Q: A tyrosine on a strand of the target, a YbjN domain-containing protein from Eubacteriales, meets all three CDR loops of the starting nanobody. Here are both chains.

Target: MDFEKRKFEVMDSLRDADLLESFDILEDDHQALLLRTYQKIDETQAHCIISIIMSSDSAYSLIYYVFAKLADFSKQSTIIEFLNKLNNDSILMKYYIDEQNHIVGAINYIGIDTNFNSSEFINLMEIGFSEIIDAYNKIKNLI

Nanobody: QVQLQESGGGLVQPGGSLRLSCAASGTSSSLDRAGWYRQAPGKERELVASIYPFDEIYYAESVEGRFTISRDNVKNTLYLQMNSLKPEDTAMYYCRDGLARSWGQGTQVTVSS

Computed backbone of the complex, before any changes:
Amino acid sequence: MDFEKRKFEVMDSLRDADLLESFDILEDDHQALLLRTYQKIDETQAHCIISIIMSSDSAYSLIYYVFAKLADFSKQSTIIEFLNKLNNDSILMKYYIDEQNHIVGAINYIGIDTNFNSSEFINLMEIGFSEIIDAYNKIKNLI
Amino acid sequence: QVQLQESGGGLVQPGGSLRLSCAASGTSSSLDRAGWYRQAPGKERELVASIYPFDEIYYAESVEGRFTISRDNVKNTLYLQMNSLKPEDTAMYYCRDGLARSWGQGTQVTVSS
């Protein structure tokens, strides 16, 4: 019941925020929820992928942001140094380059049973997106 | 406002192939986030394949390895190449432009011997 309730409450909180229709449901079963969308980063043509990942086997609910791609490997050292600065400044987000050479930010939310607050979780997603916008604007000329 | 037109459906034997097309018009948007959905009679509409920014592509497990999603930004057209078709692939197939959150009219795919 707890995982099914967490899924329902997350989707209900997204609906209340008028965001649910923007998400694709990639997985929704007794073991997992995977929601994915993307949003424009201000007036540019740049976009950010946003994924919500939940599992019945985990106390963590994850928000993933893909906001850039490392295509020119000669810039890798500069990008890594910049991501270290972002990590030093951020309380909320973990920034890194993933296995597919995407530049990402991730939020881990811990909550199960009575300690899960879906409104707080969705608010973290929105706050995290604001941080991603700032990070993208600082990195866009390096990539 | 985006208008979407699916085509390429039809009747095919098991093991056959079809290529679906979705032409987008009415806007200059690229199909950076677009997808194919399908709906069999009496079932809910399900995501089949989707393209996201940064060349991220998703396939439903039931079609992975058999279907290929692609796009032609010059023609503003989304494609779904469907190989090794099975009777369970029988459905109405819809395209969706994720930015405009628009649906097409649908194209019927029927796989039967």
């Amino acid at each position: 019941m707890d995982f099914e309730k967490r899924k329902f409450e997350v989707m209900d909180s997204l609906r209340d925020a008028d965001l649910l229709e923007s998400f694709d449901i990639l997985e929704d079963d007794h073991q997992a929820l995977l929601l994915r969308t993307y949003q424009k980063i201000d007036e540019t043509q740049a976009h950010c992928i946003i994924s919500i990942i939940m599992s019945s086997d985990s106390a963590y609910s994850l928000i993933y942001y893909v906001f850039a791609k490392l295509a020119d490997f000669s810039k890798q050292s500069t990008i890594i140094e910049f991501l270290n600065k972002l990590n030093n400044d951020s309380i909320l987000m973990k920034y890194y380059i993933d296995e597919q050479n995407h530049i990402v930010g991730a939020i881990n939310y811990i909550g199960i049973d009575t300690n899960f607050n879906s409104s707080e979780f969705i608010n973290l997603m929105e706050i995290g997106f604001s941080e991603i916008i700032d990070a993208y604007n600082k990195i866009k000329n390096l990539i | 406002q985006v208008q979407l037109q699916e085509s390429g459906g039809g009747l095919v034997q098991p093991g056959g192939s079809l290529r679906l097309s979705c032409a987008a018009s009415g806007t200059s948007s690229s199909l950076d986030r677009a997808g194919w959905y399908r709906q069999a009679p009496g079932k809910e509409r399900e995501l089949v394949a989707s393209i996201y920014p940064f060349d991220e592509i998703y396939y439903a497990e039931s079609v992975e390895g058999r279907f290929t999603i692609s796009r032609d930004n010059v023609k503003n057209t989304l494609y779904l190449q469907m190989n090794s078709l099975k009777p369970e692939d029988t459905a109405m197939y819809y395209c969706r432009d994720g930015l405009a959150r628009s649906w097409g009219q649908g194209t019927q795919v029927t796989v039967s011997s």

What are the answers based on?

A: Every structure and binding verdict here is computed, with nothing measured. Numbering runs sequentially along each chain rather than by an antibody scheme, and all swaps are in the binder.

Q: Claim: D32L/P53L/R96G/R101W binds better than the starting design. Agree or disagree?

A: Disagree; it is predicted to bind far worse, with no reliable pose. Pro53 had rested against target Tyr38, His47 and Ile49, and Arg96 had hydrogen-bonded to target Glu21's backbone. Either loss could matter, but this step cannot separate the swaps.

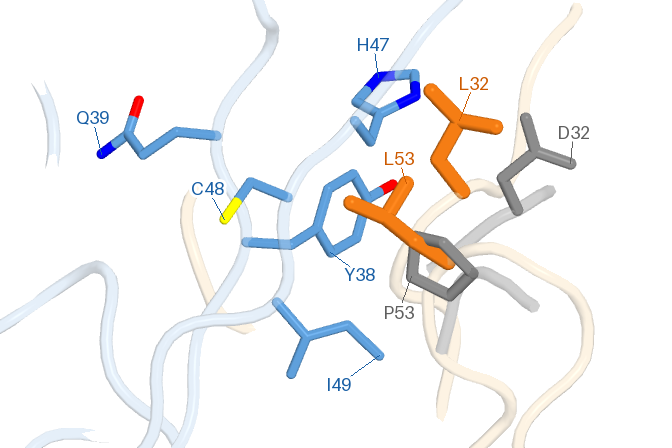
P53L and D32L overlaid on the earlier pose near target Tyr38, His47 and Ile49, with old side chains gray, new ones orange and target residues blue. Only one of the repeated predictions is pictured each time, with dashes for its possible hydrogen bonds; only those that persist from model to model count as bonds in the text.

Q: Does R33H/S50D/F54Y/L99E leave binding unchanged?

A: No, predicted binding goes up. In CDR2, Tyr54 adds hydrogen bonds to the backbone of target His47 and Phe67, which phenylalanine's ring cannot make. His33 bonds to target Asp24, and Glu99 to target Tyr38, although Asp50 puts a like charge near Asp24. The swaps share the credit, and all carry forward.

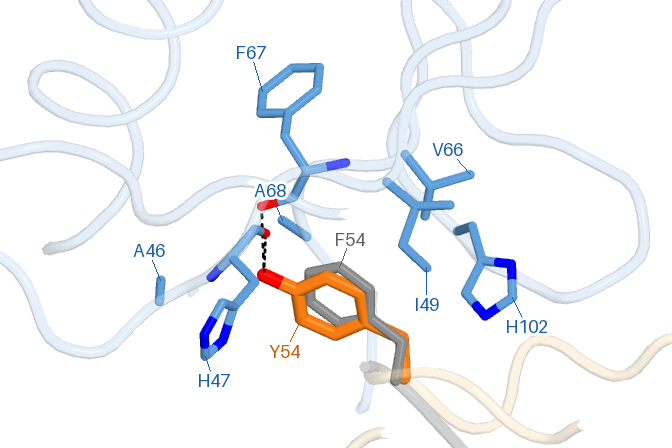
F54Y beside target His47, Val66, Phe67 and Ala68.

Q: Quick check on Y52I/P53L/I57Y/E99M: gain, loss or wash?

A: A large predicted loss, with no dependable placement. The swaps remove Tyr52's ring from target Arg36, Tyr38 and Ile49, along with the neighbouring proline and Glu99's hydrogen bond, so blame is uncertain.

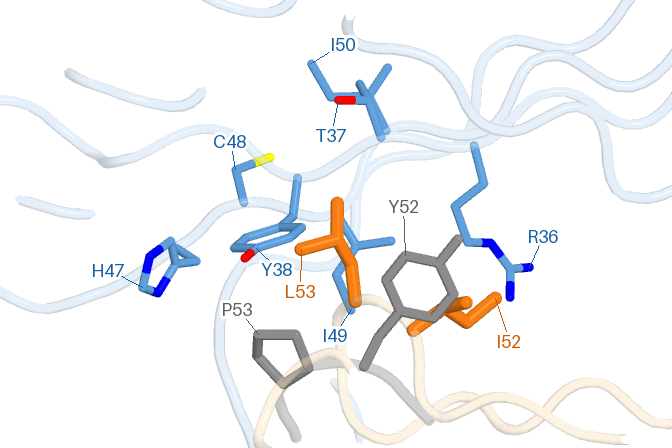
Y52I and P53L overlaid on the earlier pose near target Arg36, Tyr38 and Ile49.

Q: Rate Y52F/P53G/Y54F/R101N: helps, hurts or neutral?

A: It hurts in the model, and the pose shifts. Both phenylalanines still pack, but lack the hydroxyls that reached target Asp24 and the His47 and Phe67 backbone. Gly53 trades packing for a backbone bond to target Tyr38, while Asn101 lets go of target Glu21.

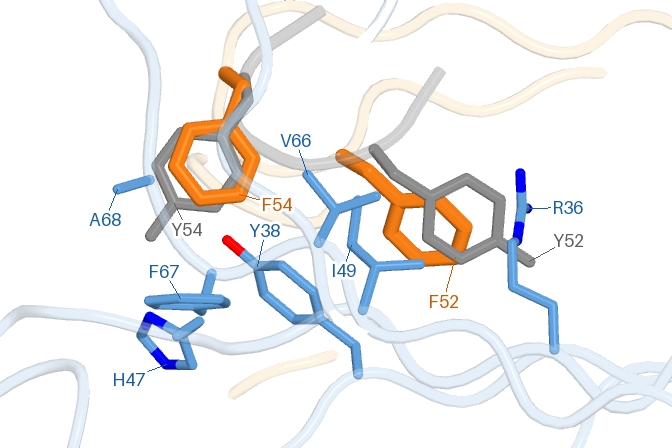
Y54F and Y52F among target Arg36, Tyr38, Ile49 and Phe67.

Q: What would you expect from E56Y?

A: Expect much stronger binding. Glu56 had a salt bridge to target Arg36 and a hydrogen bond to target His102. Tyr56 gives those up, still lies against both residues and Ile49, and reaches target Tyr64 and Val66. This partly hydrophobic patch seems to prefer a ring to a charge. Tyr56 joins the running best.

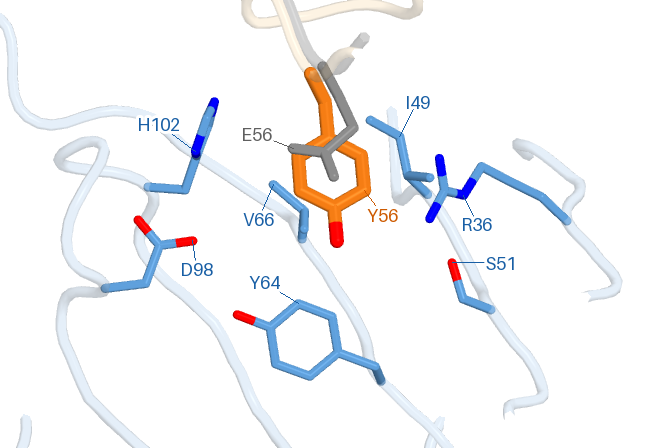
E56Y beside target Arg36, Ile49, Tyr64, Val66 and His102.

Q: Claim: P53R improves on the running best. Agree?

A: Disagree; predicted binding is far worse, and no convincing complex forms. Compact, rigid proline fits against target Tyr38, His47 and Ile49. A long, charged arginine may crowd that spot or unsettle CDR2.

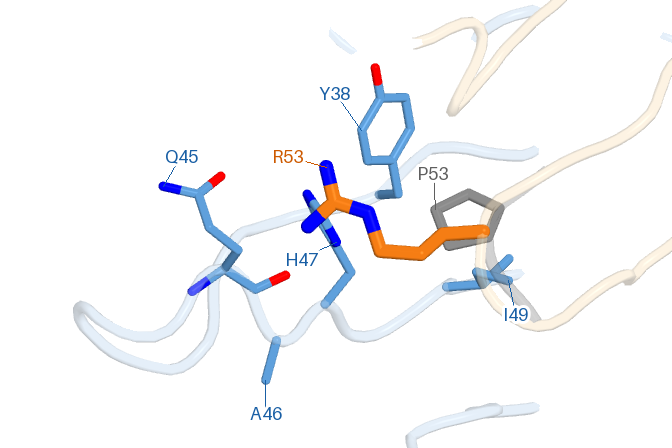
P53R overlaid on the earlier pose near target Tyr38, His47 and Ile49.

Q: Does Y52T leave binding as it is?

A: No, computed binding drops sharply and the pose becomes uncertain. Threonine keeps a hydroxyl, but is probably too short to reach target Asp24 or cover Arg36, Tyr38 and Ile49 as tyrosine does.

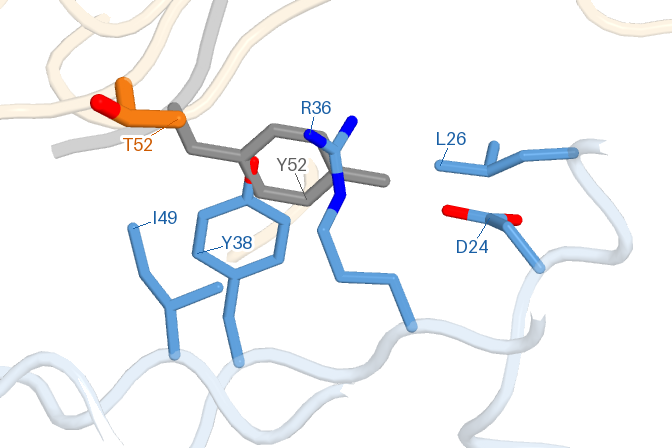
Y52T with target Asp24, Arg36, Tyr38 and Ile49.

Q: D50M/Y52L/P53E/R101K: gain, loss or wash?

A: A heavy predicted loss, without a trustworthy pose. Removing Asp50's like charge near target Asp24 might be welcome, but the ring at 52 and the proline go too, and changing either alone has already proved costly.

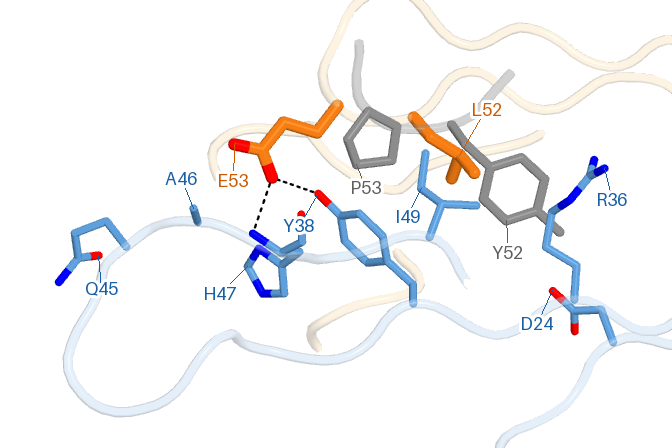
P53E and Y52L near target Arg36, Tyr38, His47 and Ile49.

Q: How would you rate Y56G?

A: It hurts badly in the prediction, which finds no settled pose. Glycine has no side chain to cover target Arg36, Ile49, Tyr64, Val66 and His102. That suggests Tyr56 contributes its own packing, beyond simply removing a charge.

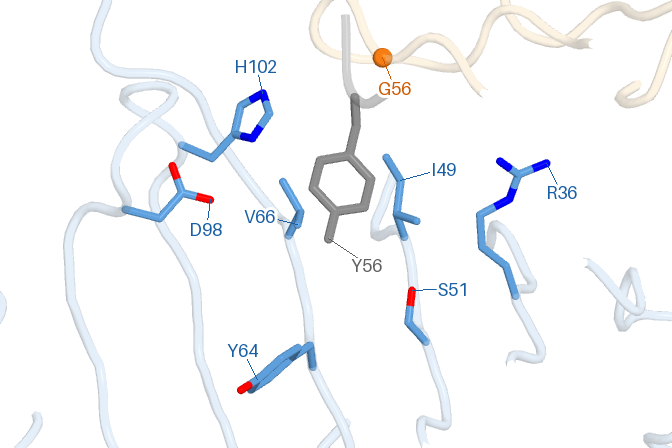
Y56G with target Arg36, Ile49, Tyr64, Val66 and His102.

Q: What should happen with Y52V?

A: Expect much weaker binding. Valine only grazes target Arg36 and Ile49, losing the contacts with Tyr38 and Asp24. Binder Tyr56 also slips off Arg36 and Tyr64, so the ring at 52 may help seat its neighbours. A new salt bridge from binder Asp50 to Arg36 does not compensate.

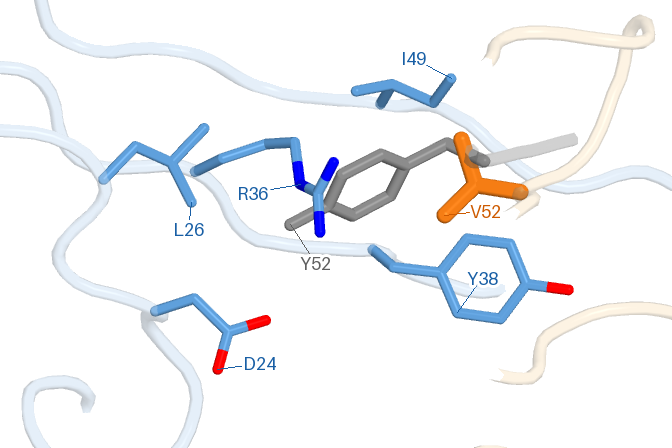
Y52V with target Asp24, Arg36, Tyr38 and Ile49.

Q: Claim: Y54F beats the running best. Agree?

A: Disagree; it is predicted to bind worse. The ring touches the same target residues, but the hydrogen bonds to the His47 and Phe67 backbone vanish. This isolates the hydroxyl as the likely advantage of Tyr54.

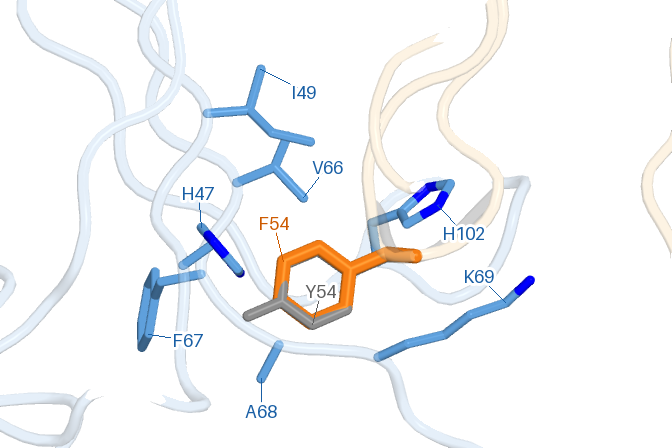
Y54F beside target His47, Val66, Phe67 and Ala68.

Q: Is binding unchanged by D50G/Y54D/Y58Q/E99D?

A: No, predicted binding falls steeply, with no credible pose. Two rings disappear: Tyr54 from the target's Val66 to Lys69 stretch, and Tyr58 from target Leu26, Glu27 and Leu34. Lost packing is a plausible cause, though no one swap can be singled out.

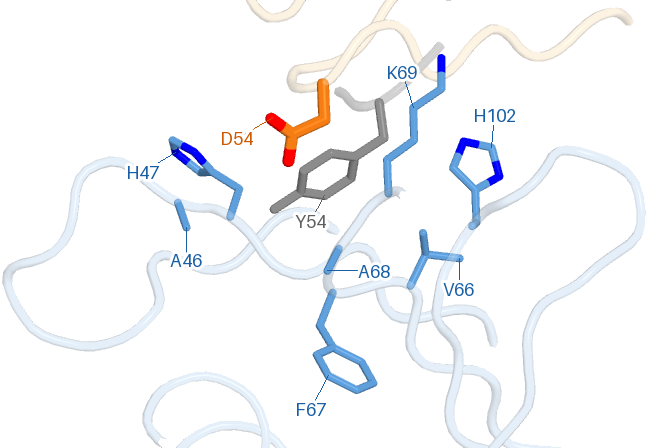
Y54D near target His47, Val66, Phe67 and Lys69.

Q: Y52W: gain, loss or wash?

A: A predicted gain. Tryptophan gives up the hydrogen bond to target Asp24, but keeps Arg36, Tyr38 and Ile49 and spreads onto Asp24, Leu26 and Thr37. Binder Arg96 also forms a salt bridge with Asp24. Broad aromatic coverage appears to matter more here than a hydroxyl. Trp52 enters the running best.

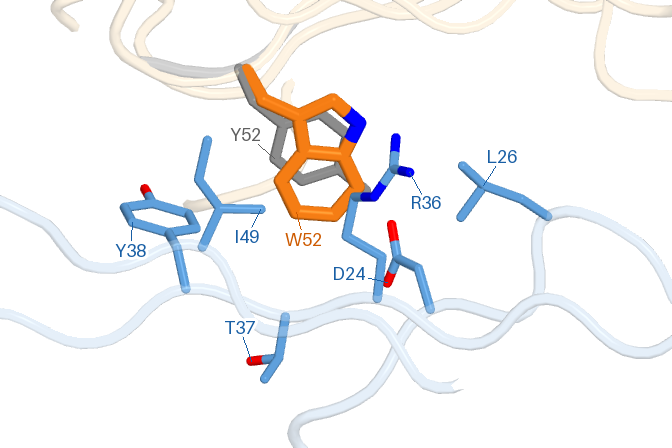
Y52W against target Asp24, Leu26, Arg36, Thr37, Tyr38 and Ile49.

Q: Does Y54R help, hurt or do neither?

A: It hurts greatly in the model, leaving the placement unresolved. Arginine can donate hydrogen bonds, but it replaces the ring on target Val66, Phe67 and Ala68 with a positive charge near Lys69, probably a poor match.

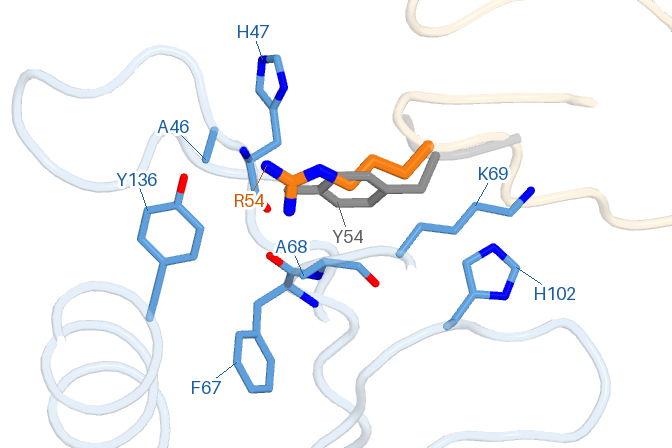
Y54R overlaid on the earlier pose near target His47, Phe67, Ala68 and Lys69.

Q: What would you expect from D50S/Y54F/Y56E/E99S?

A: Expect far weaker binding. Ser50 removes the like charge by target Asp24, Ser99 still bonds to target Tyr38, and Glu56 regains its salt bridge to target Arg36. However, positions 54 and 56 both revert to residues that fared worse in single-swap comparisons, which likely explains the drop.

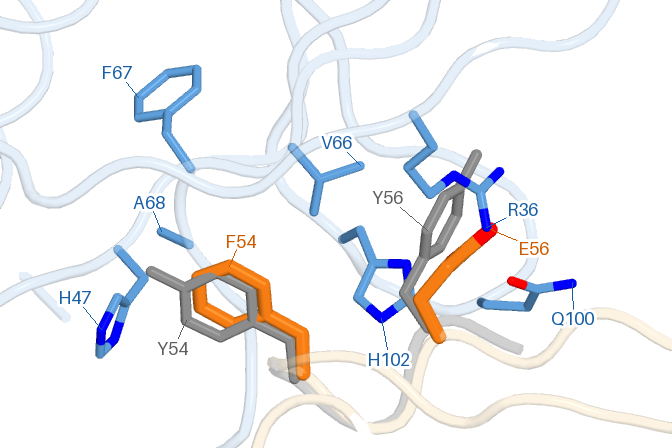
Y54F and Y56E near target Arg36, His47, Val66 and His102.

Q: Claim: Y54W is the better binder. Agree?

A: Disagree; it is predicted to be about equal. Tryptophan still covers target Val66 to Lys69 and bonds to the His47 backbone, though no longer to Phe67's. An aromatic that can donate a hydrogen bond seems sufficient. Tyr54 stays.

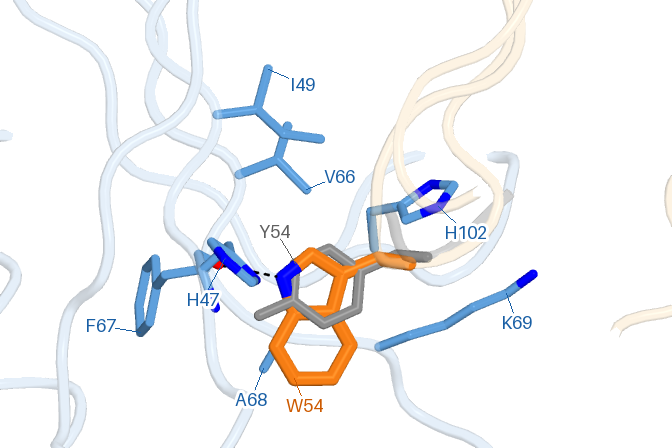
Y54W beside target His47, Val66, Phe67, Ala68 and Lys69.

Q: Does R101L leave binding unchanged?

A: No, predicted binding goes down. Arg101 in CDR3 hydrogen-bonds to the backbone of Glu21, on a target helix. Leucine cannot, and finds no lasting contact instead, so that polar link probably counts.

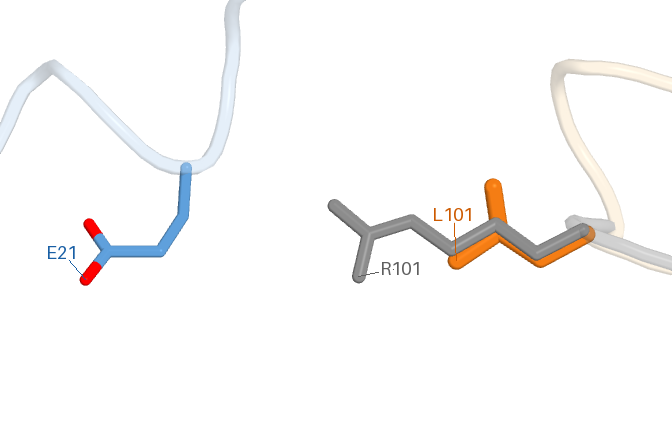
R101L near target Glu21.

Q: Which design is best overall?

A: The one carrying R33H/S50D/Y52W/F54Y/E56Y/L99E, with a confidently modelled interface and far better predicted binding than the start.

Its sequence: QVQLQESGGGLVQPGGSLRLSCAASGTSSSLDHAGWYRQAPGKERELVADIWPYDYIYYAESVEGRFTISRDNVKNTLYLQMNSLKPEDTAMYYCRDGEARSWGQGTQVTVSS

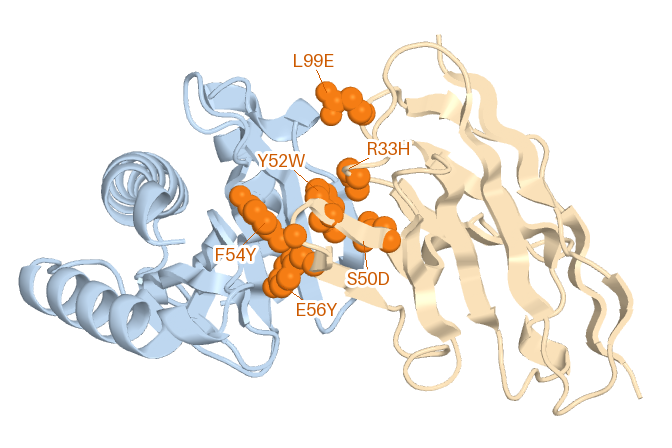
The final complex, target pale blue and binder pale orange, with side chains that differ from the start as orange spheres.

Q: So what does this target want from a binder?

A: The predictions favor an aromatic CDR2 laid across the target's strands. Position 52 wants a large ring, preferably tryptophan, over target Arg36, Tyr38 and Ile49, with proline kept at 53. Position 54 wants tyrosine or tryptophan, packing while bonding to the His47 backbone. Position 56 wants tyrosine against Ile49, Val66 and His102.

At the edge, they favor keeping Arg101 by target Glu21. Binder His33 and Arg96 engage Asp24, Tyr58 covers Leu26, and Glu99 bonds to Tyr38, though none of these is tested alone, and neither is Asp50.

They argue against small side chains at 52, glycine or glutamate at 56, arginine at 53 or 54, and trading the ring at 56 for a salt bridge.